Side-chain swaps in a nanobody against Ferrovum bacteriohemerythrin

The target is bacteriohemerythrin from Ferrovum, possibly just one domain of it.

Target sequence: MYIHWDKSYEIGNPLIDTEHRLLIMLFRKLDVAIKSAEPEATIMRILLEVKKFADFHFTSEENLMHEVGYPDTAAHEEIHSALLAQLEVMIGRVSKKREMPDDLLYFLNEWILQHIAQEDQKIADFARFSEHRPIGEFTYPEYI

Starting nanobody, numbered sequentially along the chain: EVQLVESGGGLVQAGGSLRLSCVASGITLRKNLLAWYRQPPGNERDWVATILLTLTRYADSVKGRFTVSRDNAKNTLYLQMNSLEPEDTATYYCWDFNTDIWGQGTLVTVSS

The predicted pose of the binder on its target:
Amino acid sequence: MYIHWDKSYEIGNPLIDTEHRLLIMLFRKLDVAIKSAEPEATIMRILLEVKKFADFHFTSEENLMHEVGYPDTAAHEEIHSALLAQLEVMIGRVSKKREMPDDLLYFLNEWILQHIAQEDQKIADFARFSEHRPIGEFTYPEYI
Amino acid sequence: EVQLVESGGGLVQAGGSLRLSCVASGITLRKNLLAWYRQPPGNERDWVATILLTLTRYADSVKGRFTVSRDNAKNTLYLQMNSLEPEDTATYYCWDFNTDIWGQGTLVTVSS
């Protein structure tokens, strides 16, 4: 599986777009570690990193949804919880050798990345048509 | 004991419809990632459709013709198959990702 940045992951909210880029970088870090046959302990540390950042990212999206009054917030929060639960199940199976790490990469691509590409844009579209501007919409200043 | 039991397979003419059922016992399906796979005769098992809560995904070969759904009260996963083609002939399996349990399969034969 080939994991790379795609412009469909860019929704126009600078904070969320930055988080999407970091998530993709973590997925690629995992992919490289698997393809390089890194020790299981290394792969498991990267998987923990992926899980913690996915959880953080979903929290950021939920905060955005609440801020703009997104009408499907509760249903979306349940989807995020389910995706994190499935990720935890898959990580457990990889650690017990009941699942191949490639199946985890497939899950990340098909469920987390596709969720981002398809659903996060809807939140951004709703926010743009409202008169409210989310806190993270502006690019953070660079230190000069 | 966790079990998945498929039913609803059979012989159908091309262009026809079938609905497959997968009844679960020993687990609650509502929040699980669930899938349909199929194994054509002499071939490997191919992914067909997946459902997680309200999210659904389909293989390109079945998009627009097949619909996956779940009845939480009956703890049952469904696959509605419309506009069937001879290439849809296979043994169809349901799979629960969370438990890694497969059903026994149900045979669908589509005649031209």

Every structure and outcome here comes from computer prediction, and nothing has been measured at the bench.

Step 1. The swaps are Leu53Asn in CDR2 and Asp100Glu in CDR3. Leu53 rests against the target's Glu78, Ile79 and Ala82, while Asp100 only grazes its Arg93. Predicted affinity improves, so the pair becomes the baseline. Asn53 keeps just the Ile79 contact, but Glu100 lies along target Arg93 and forms salt bridges with it and target Arg98. The binder's Leu52 and Leu55 also pick up target Phe107 and Leu83, respectively, while its Phe97 leaves target Val89. Glutamate's extra reach is a plausible explanation, though neither swap is tested alone.

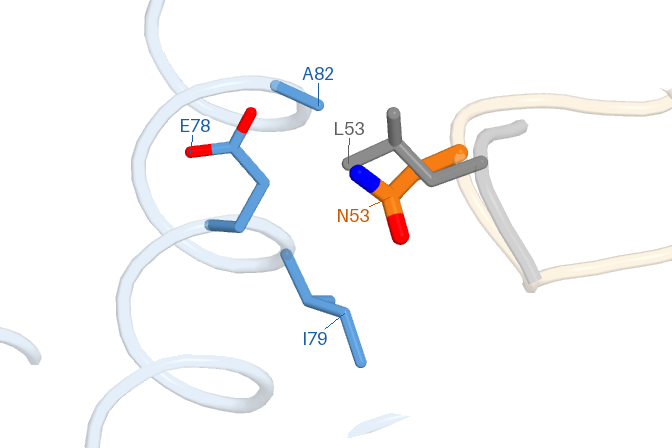
Leu53Asn near target Glu78, Ile79 and Ala82, with the old side chain in gray, the new one in orange and target residues in blue. Only one of the repeated predictions is pictured each time, with dashes for its possible hydrogen bonds; a bond that most other predictions lack is treated as absent in the text.

Step 2. Leu52Phe in CDR2 comes with Phe97Tyr in CDR3. Leu52 nestles among the target's Ala82, Leu83, Gln86, Phe107 and Trp111. Phe97 touches target Gln86, Met90, Arg93 and Glu99, and its backbone hydrogen-bonds to Arg93. In silico, this looks like a major downgrade, and the baseline stays. The variant has no reliable docked pose. A ring may be too big for the well-surrounded position 52, but this step alone cannot separate the swaps.

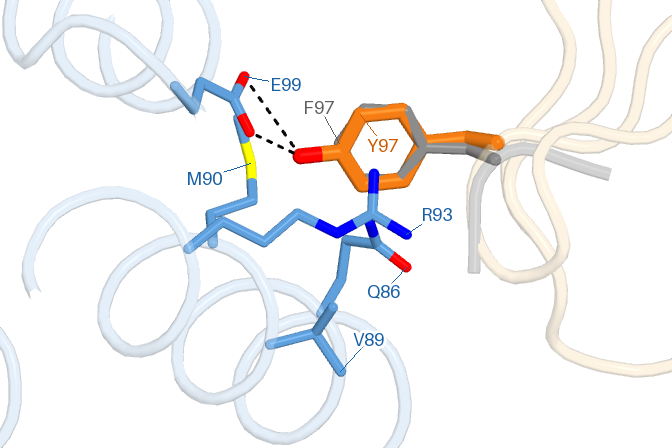
Phe97Tyr with target Gln86, Val89, Met90, Arg93 and Glu99.

Step 3. Leu33His in CDR1 is paired with Phe97Thr. Leu33 sits against the target's Gln86 and Trp111, and Phe97 covers the patch around its Met90 and Arg93. This variant is expected to bind far less tightly than the baseline, so it is dropped. No convincing placement emerges. Both swaps trade a hydrophobic side chain for a more polar one, and either could cost important packing.

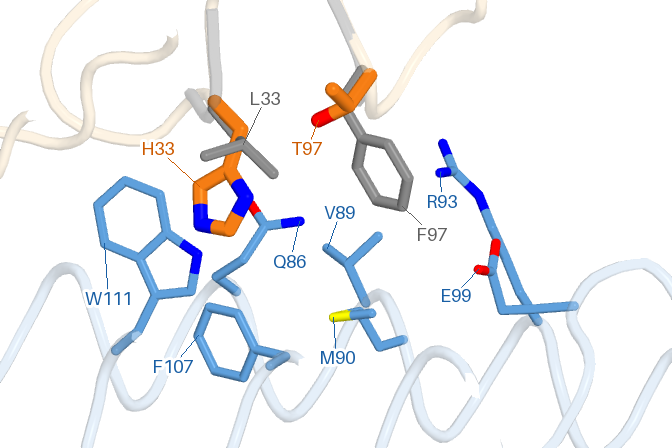
Phe97Thr and Leu33His overlaid on the baseline pose, with target Gln86, Met90, Arg93 and Trp111.

Step 4. Leu55Arg and Arg57Lys both fall in CDR2. Leu55 touches the target's Ile79, Leu83 and Trp111. Arg57 lies against target Tyr106, Glu110 and Trp111, with a hydrogen bond to Tyr106 and a salt bridge to Glu110. Predicted affinity is badly compromised, and neither swap is kept. The complex cannot be modelled with confidence. Putting a charge on a greasy patch is probably costly, and lysine, though still positive, lacks arginine's flat, hydrogen-bonding guanidinium group.

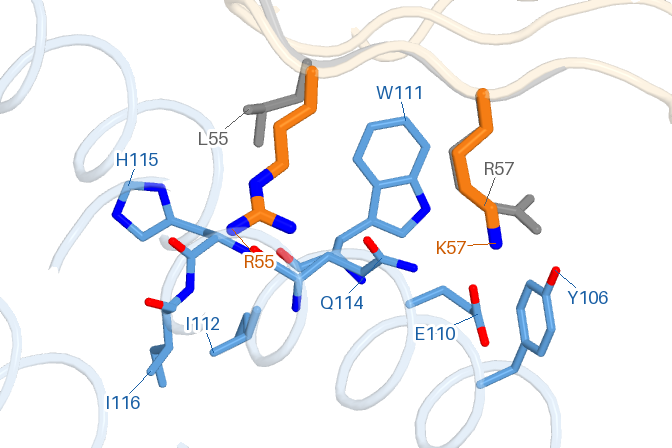
Arg57Lys and Leu55Arg overlaid on the baseline pose, with target Tyr106, Glu110, Trp111 and His115.

Step 5. Now Phe97Tyr goes in alone. The phenylalanine contacts the target's Gln86, Met90, Arg93 and Glu99. Computationally it looks like an upgrade, and it joins the baseline. Tyr97 preserves that packing and the backbone bond to Arg93, and adds a hydrogen bond to Glu99. The likely benefit is a hydroxyl that reaches a polar partner without giving up the ring. This also points to Leu52Phe as the trouble in step 2.

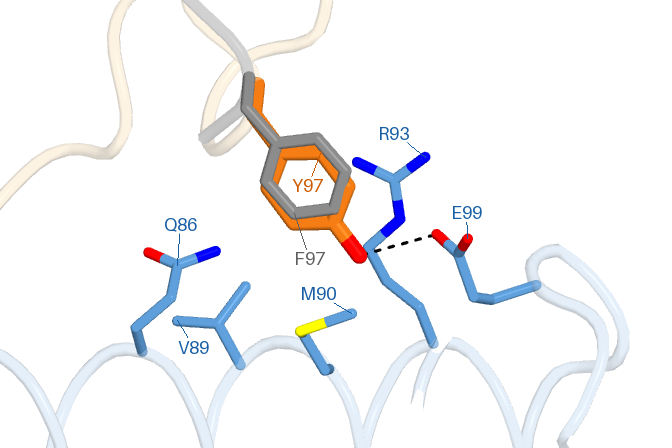
Phe97Tyr among target Gln86, Val89, Met90, Arg93 and Glu99.

Step 6. The swaps are Arg30Pro in CDR1 and Thr50Ser in CDR2. Arg30 makes a salt bridge with the target's Glu78, and Thr50 leans on its Trp111. The model says this variant should bind more tightly, so both carry forward. Ser50 still touches Trp111, while Pro30 has no lasting contact with the target. The contacts don't explain the gain. Proline might stiffen the loop usefully, but all we can really say is that the Glu78 salt bridge appears dispensable.

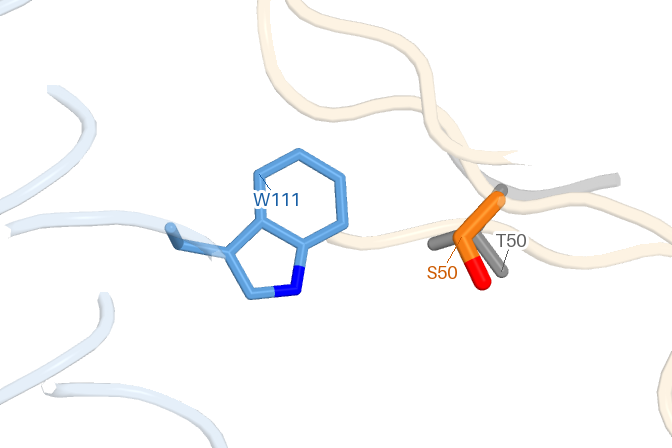
Thr50Ser beside target Trp111.

Step 7. Leu33Ser changes the CDR1 leucine that lies against the target's Gln86 and Trp111. Predicted affinity falls sharply, and the baseline keeps its leucine. The variant finds no dependable binding position. Serine is small and polar, so it probably leaves a gap beside the tryptophan. Its neighbor on that same target residue, binder Ser50, gets by with a serine, which shows how local these requirements are.

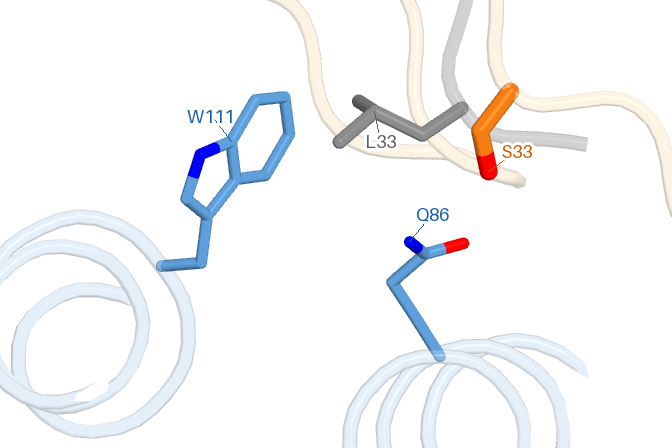
Leu33Ser overlaid on the baseline pose, with target Gln86 and Trp111.

Step 8. Leu33Trp comes with Tyr97Phe. Leu33 touches the target's Gln86 and Trp111, while Tyr97 spans its Val89, Met90, Arg93 and Glu99, hydrogen-bonding to the last two. In the calculation this is a big downgrade, so both are discarded. Trp33 keeps the leucine's partners and reaches target Met90 and Phe107 too, but Phe97 loses Val89 and Glu99. Binder Leu52 also leaves target Ala82, and binder Glu100 loses its salt bridge to target Arg98. The bulky indole may be displacing its neighbors, on top of the cost of undoing step 5.

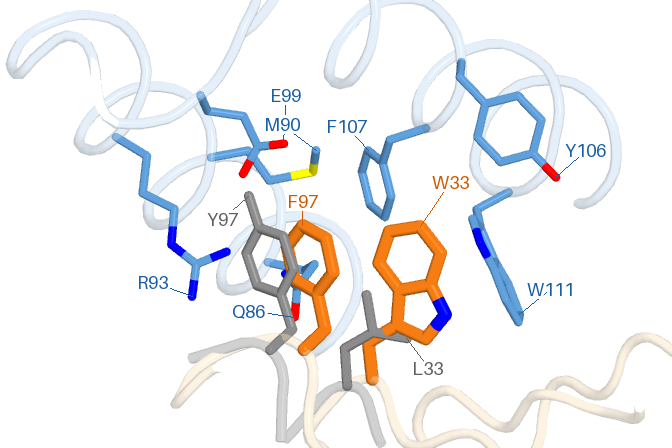
Tyr97Phe and Leu33Trp with target Gln86, Met90, Arg93, Glu99, Phe107 and Trp111.

Step 9. Asn98Leu replaces a CDR3 residue that hydrogen-bonds to the target's Gln86. The variant is predicted to bind more tightly and becomes the baseline. Leu98 settles against target Val89, and its backbone bonds to target Arg93. CDR1 gains hydrogen bonds as well: binder Lys31 to target Ser81, and both binder Asn32 and the Leu33 backbone to Gln86. A reasonable reading is that leucine suits the valine surface while freeing Gln86 to pair with CDR1.

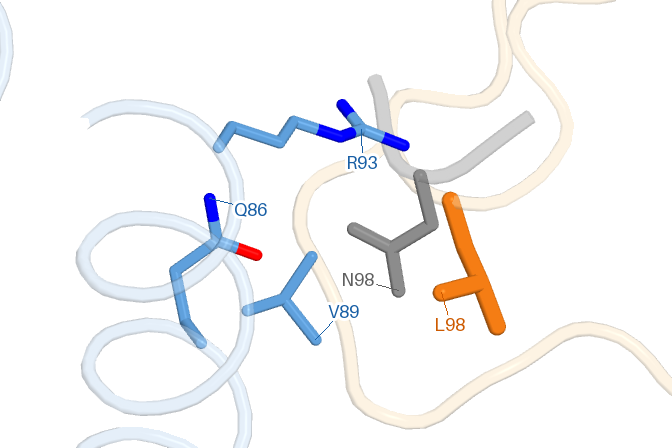
Asn98Leu with target Gln86, Val89 and Arg93.

Step 10. Next is Leu33Pro. The leucine now combines packing on the target's Trp111 with a backbone hydrogen bond to its Gln86. Computed affinity is severely compromised, so the swap is left out. There is no trustworthy pose to inspect. Proline is shorter, restricts the backbone and has no amide hydrogen to donate, so it could disrupt both of the leucine's jobs.

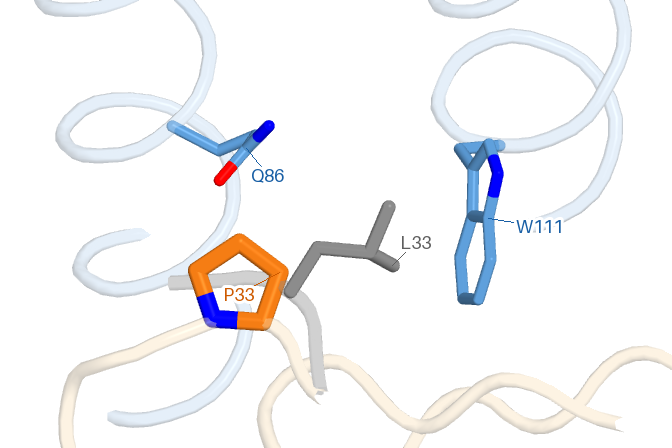
Leu33Pro overlaid on the baseline pose, with target Gln86 and Trp111.

Step 11. Lys31Tyr in CDR1 is combined with Tyr97His. Lys31 hydrogen-bonds to the target's Ser81 and touches its Ala82, while Tyr97 stretches across target Gln86, Val89, Met90, Arg93 and Glu99. In silico this is a downgrade, and the baseline holds. Tyr31 touches Ser81 and Ala82 but makes no hydrogen bond. His97 bonds to Gln86, Arg93 and Glu99, yet gives up Val89 and Met90, and binder Asn32 and Leu33 lose their bonds to Gln86. The new polar contacts apparently fail to cover these losses, though the blame can't be assigned to one swap.

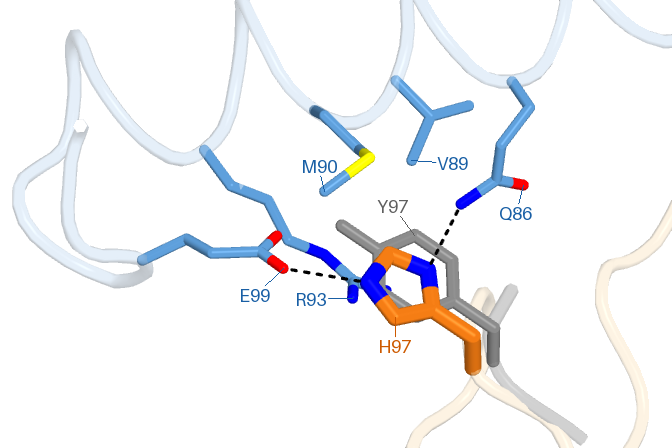
Tyr97His with target Gln86, Val89, Met90, Arg93 and Glu99.

Step 12. Leu33Phe is tried alone, at the leucine that meets the target's Trp111 and bonds to its Gln86 through the backbone. Modelled binding is much weaker than the baseline's, so Leu33 stays. Phe33 touches both target residues, but the backbone bond disappears, as does the one from binder Asn32 to Gln86. Hydrophobicity alone seems insufficient here: the rigid ring probably nudges CDR1 out of its hydrogen-bonding position.

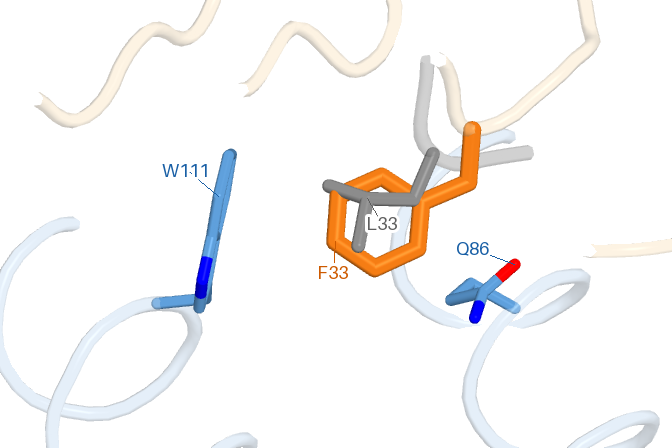
Leu33Phe beside target Gln86 and Trp111.

Step 13. Leu33Phe is now paired with Leu98Glu. Leu33 engages the target's Gln86 and Trp111, and Leu98 touches its Val89 with a backbone bond to its Arg93. Predicted affinity is compromised, and the baseline is unchanged. Phe33 packs as in step 12, with the same bonds to Gln86 missing. Glu98 keeps Val89 but loses the backbone bond, while binder Tyr97 gains another hydrogen bond to Arg93. The drop is smaller than with Leu33Phe alone, so glutamate may compensate a little, perhaps by suiting the nearby positive charge.

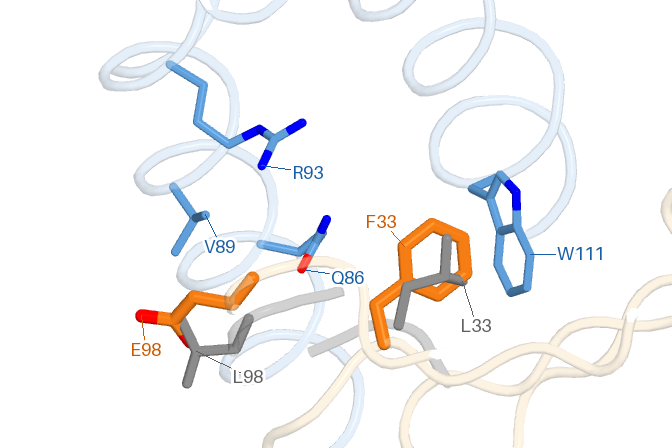
Leu33Phe and Leu98Glu with target Gln86, Val89, Arg93 and Trp111.

Step 14. The swaps are Ser50Gly and Tyr97Ala. Ser50 touches the target's Trp111, and Tyr97 covers its Gln86, Val89, Met90 and Arg93 while bonding to its Glu99. The calculation shows a steep downgrade, and both are rejected. No well-defined complex results. Removing the tyrosine ring is the more obvious suspect, although glycine also removes a side chain and may loosen CDR2.

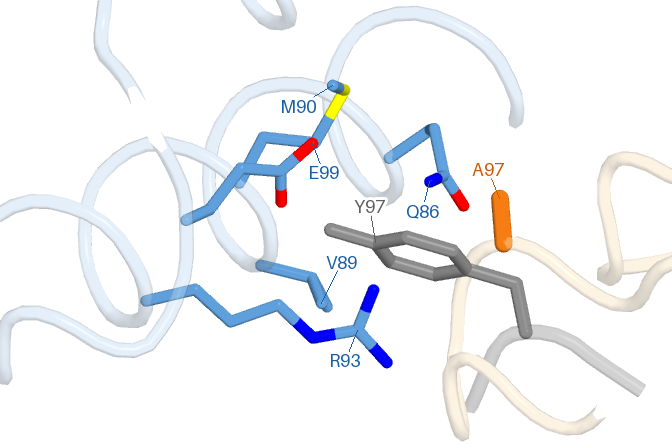
Tyr97Ala with target Gln86, Val89, Met90, Arg93 and Glu99.

Step 15. Leu55Phe alters the CDR2 leucine tucked among the target's Ile79, Leu83, Trp111 and His115. By the prediction, it should bind far less tightly than the baseline, and it is not kept. Its position on the target becomes uncertain. The site presumably fits a branched aliphatic side chain too closely to accept a larger, flat ring.

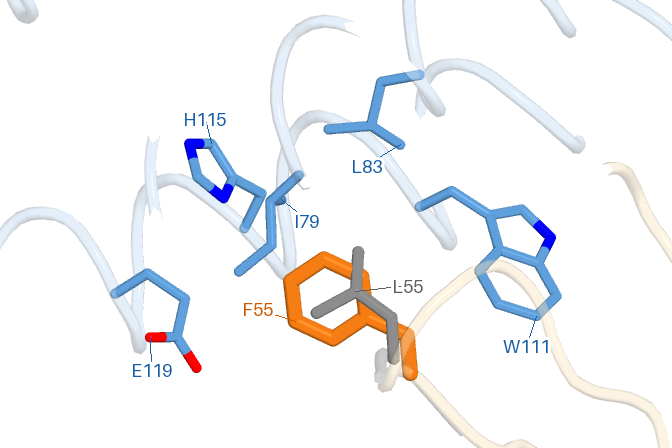
Leu55Phe overlaid on the baseline pose, with target Ile79, Leu83, Trp111 and His115.

Step 16. Leu55Ser comes with Glu100Asp. Leu55 occupies the site by the target's Ile79, Leu83, Trp111 and His115, and Glu100 lies along its Arg93 in a salt bridge. Computed affinity is heavily compromised, so the baseline stands. The nanobody docks differently, with Ser55 making no consistent target contact and Asp100 forming a salt bridge to target Arg28 instead. Losing a hydrophobic anchor while shortening the acid may leave too little to hold the original orientation.

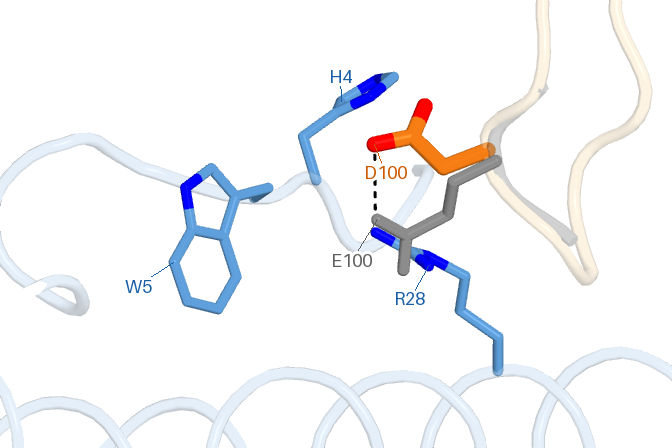
Glu100Asp with the old binder overlaid on the variant's pose, near target His4, Trp5 and Arg28.

Step 17. Ile51Thr in CDR2 is paired with Leu98Phe. Ile51 only brushes the target's Trp111, while Leu98 rests on its Val89 and bonds to its Arg93 through the backbone. In silico this looks like a large downgrade, and neither swap is adopted. The variant yields no credible pose. Phenylalanine may crowd the Val89 contact, or threonine may disturb the packing that supports CDR2, and this pair cannot tell us which.

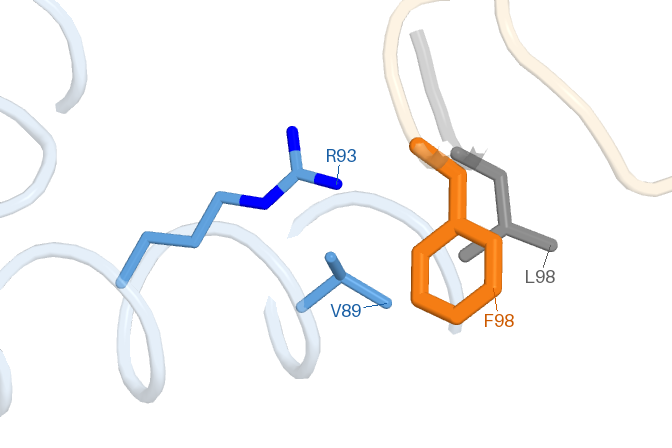
Leu98Phe overlaid on the baseline pose, with target Val89 and Arg93.

The best design overall is the baseline from step 9, carrying Arg30Pro, Thr50Ser, Leu53Asn, Phe97Tyr, Asn98Leu and Asp100Glu. It is predicted to bind far better than the starting nanobody, with moderate confidence in the modelled interface.

Final sequence: EVQLVESGGGLVQAGGSLRLSCVASGITLPKNLLAWYRQPPGNERDWVASILNTLTRYADSVKGRFTVSRDNAKNTLYLQMNSLEPEDTATYYCWDYLTEIWGQGTLVTVSS

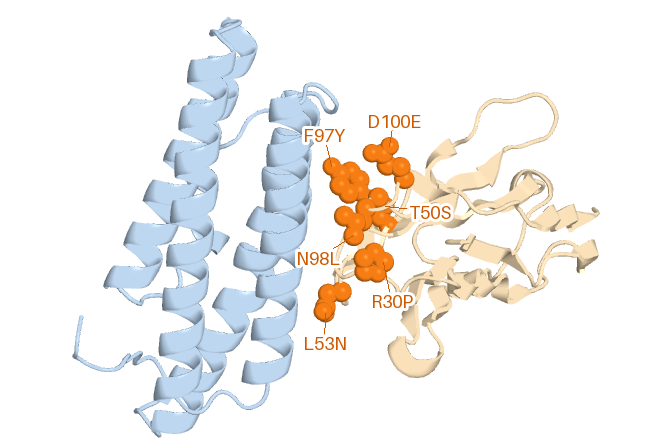
The whole final complex, with the target in pale blue, the binder in pale orange and side chains that differ from the start as orange spheres.

So what does this target want? The predictions favor leucines at binder positions 33, 52 and 55, gathered around target Trp111 and the neighboring helix that carries Ile79, Leu83 and Gln86. Shape seems to matter as much as hydrophobicity. Aromatic swaps fare badly at all three, and no smaller or more polar replacement tried at 33 or 55 works either.

In CDR3, the predictions favor tyrosine at 97, whose ring covers target Met90 and Arg93 while its hydroxyl reaches Glu99. They also favor leucine at 98 against target Val89, which comes with hydrogen bonds from binder Asn32 and the Leu33 backbone to target Gln86. Binder Glu100 opposite target Arg93, Arg57 opposite Glu110 and Lys31 opposite Ser81 are worth keeping, though the evidence for each comes only from paired swaps.

Avoid stripping the ring from binder position 97, enlarging or shrinking the leucines around target Trp111, or disturbing CDR1's bonds to target Gln86. In these models, picking up extra contacts does not make up for a poorer fit.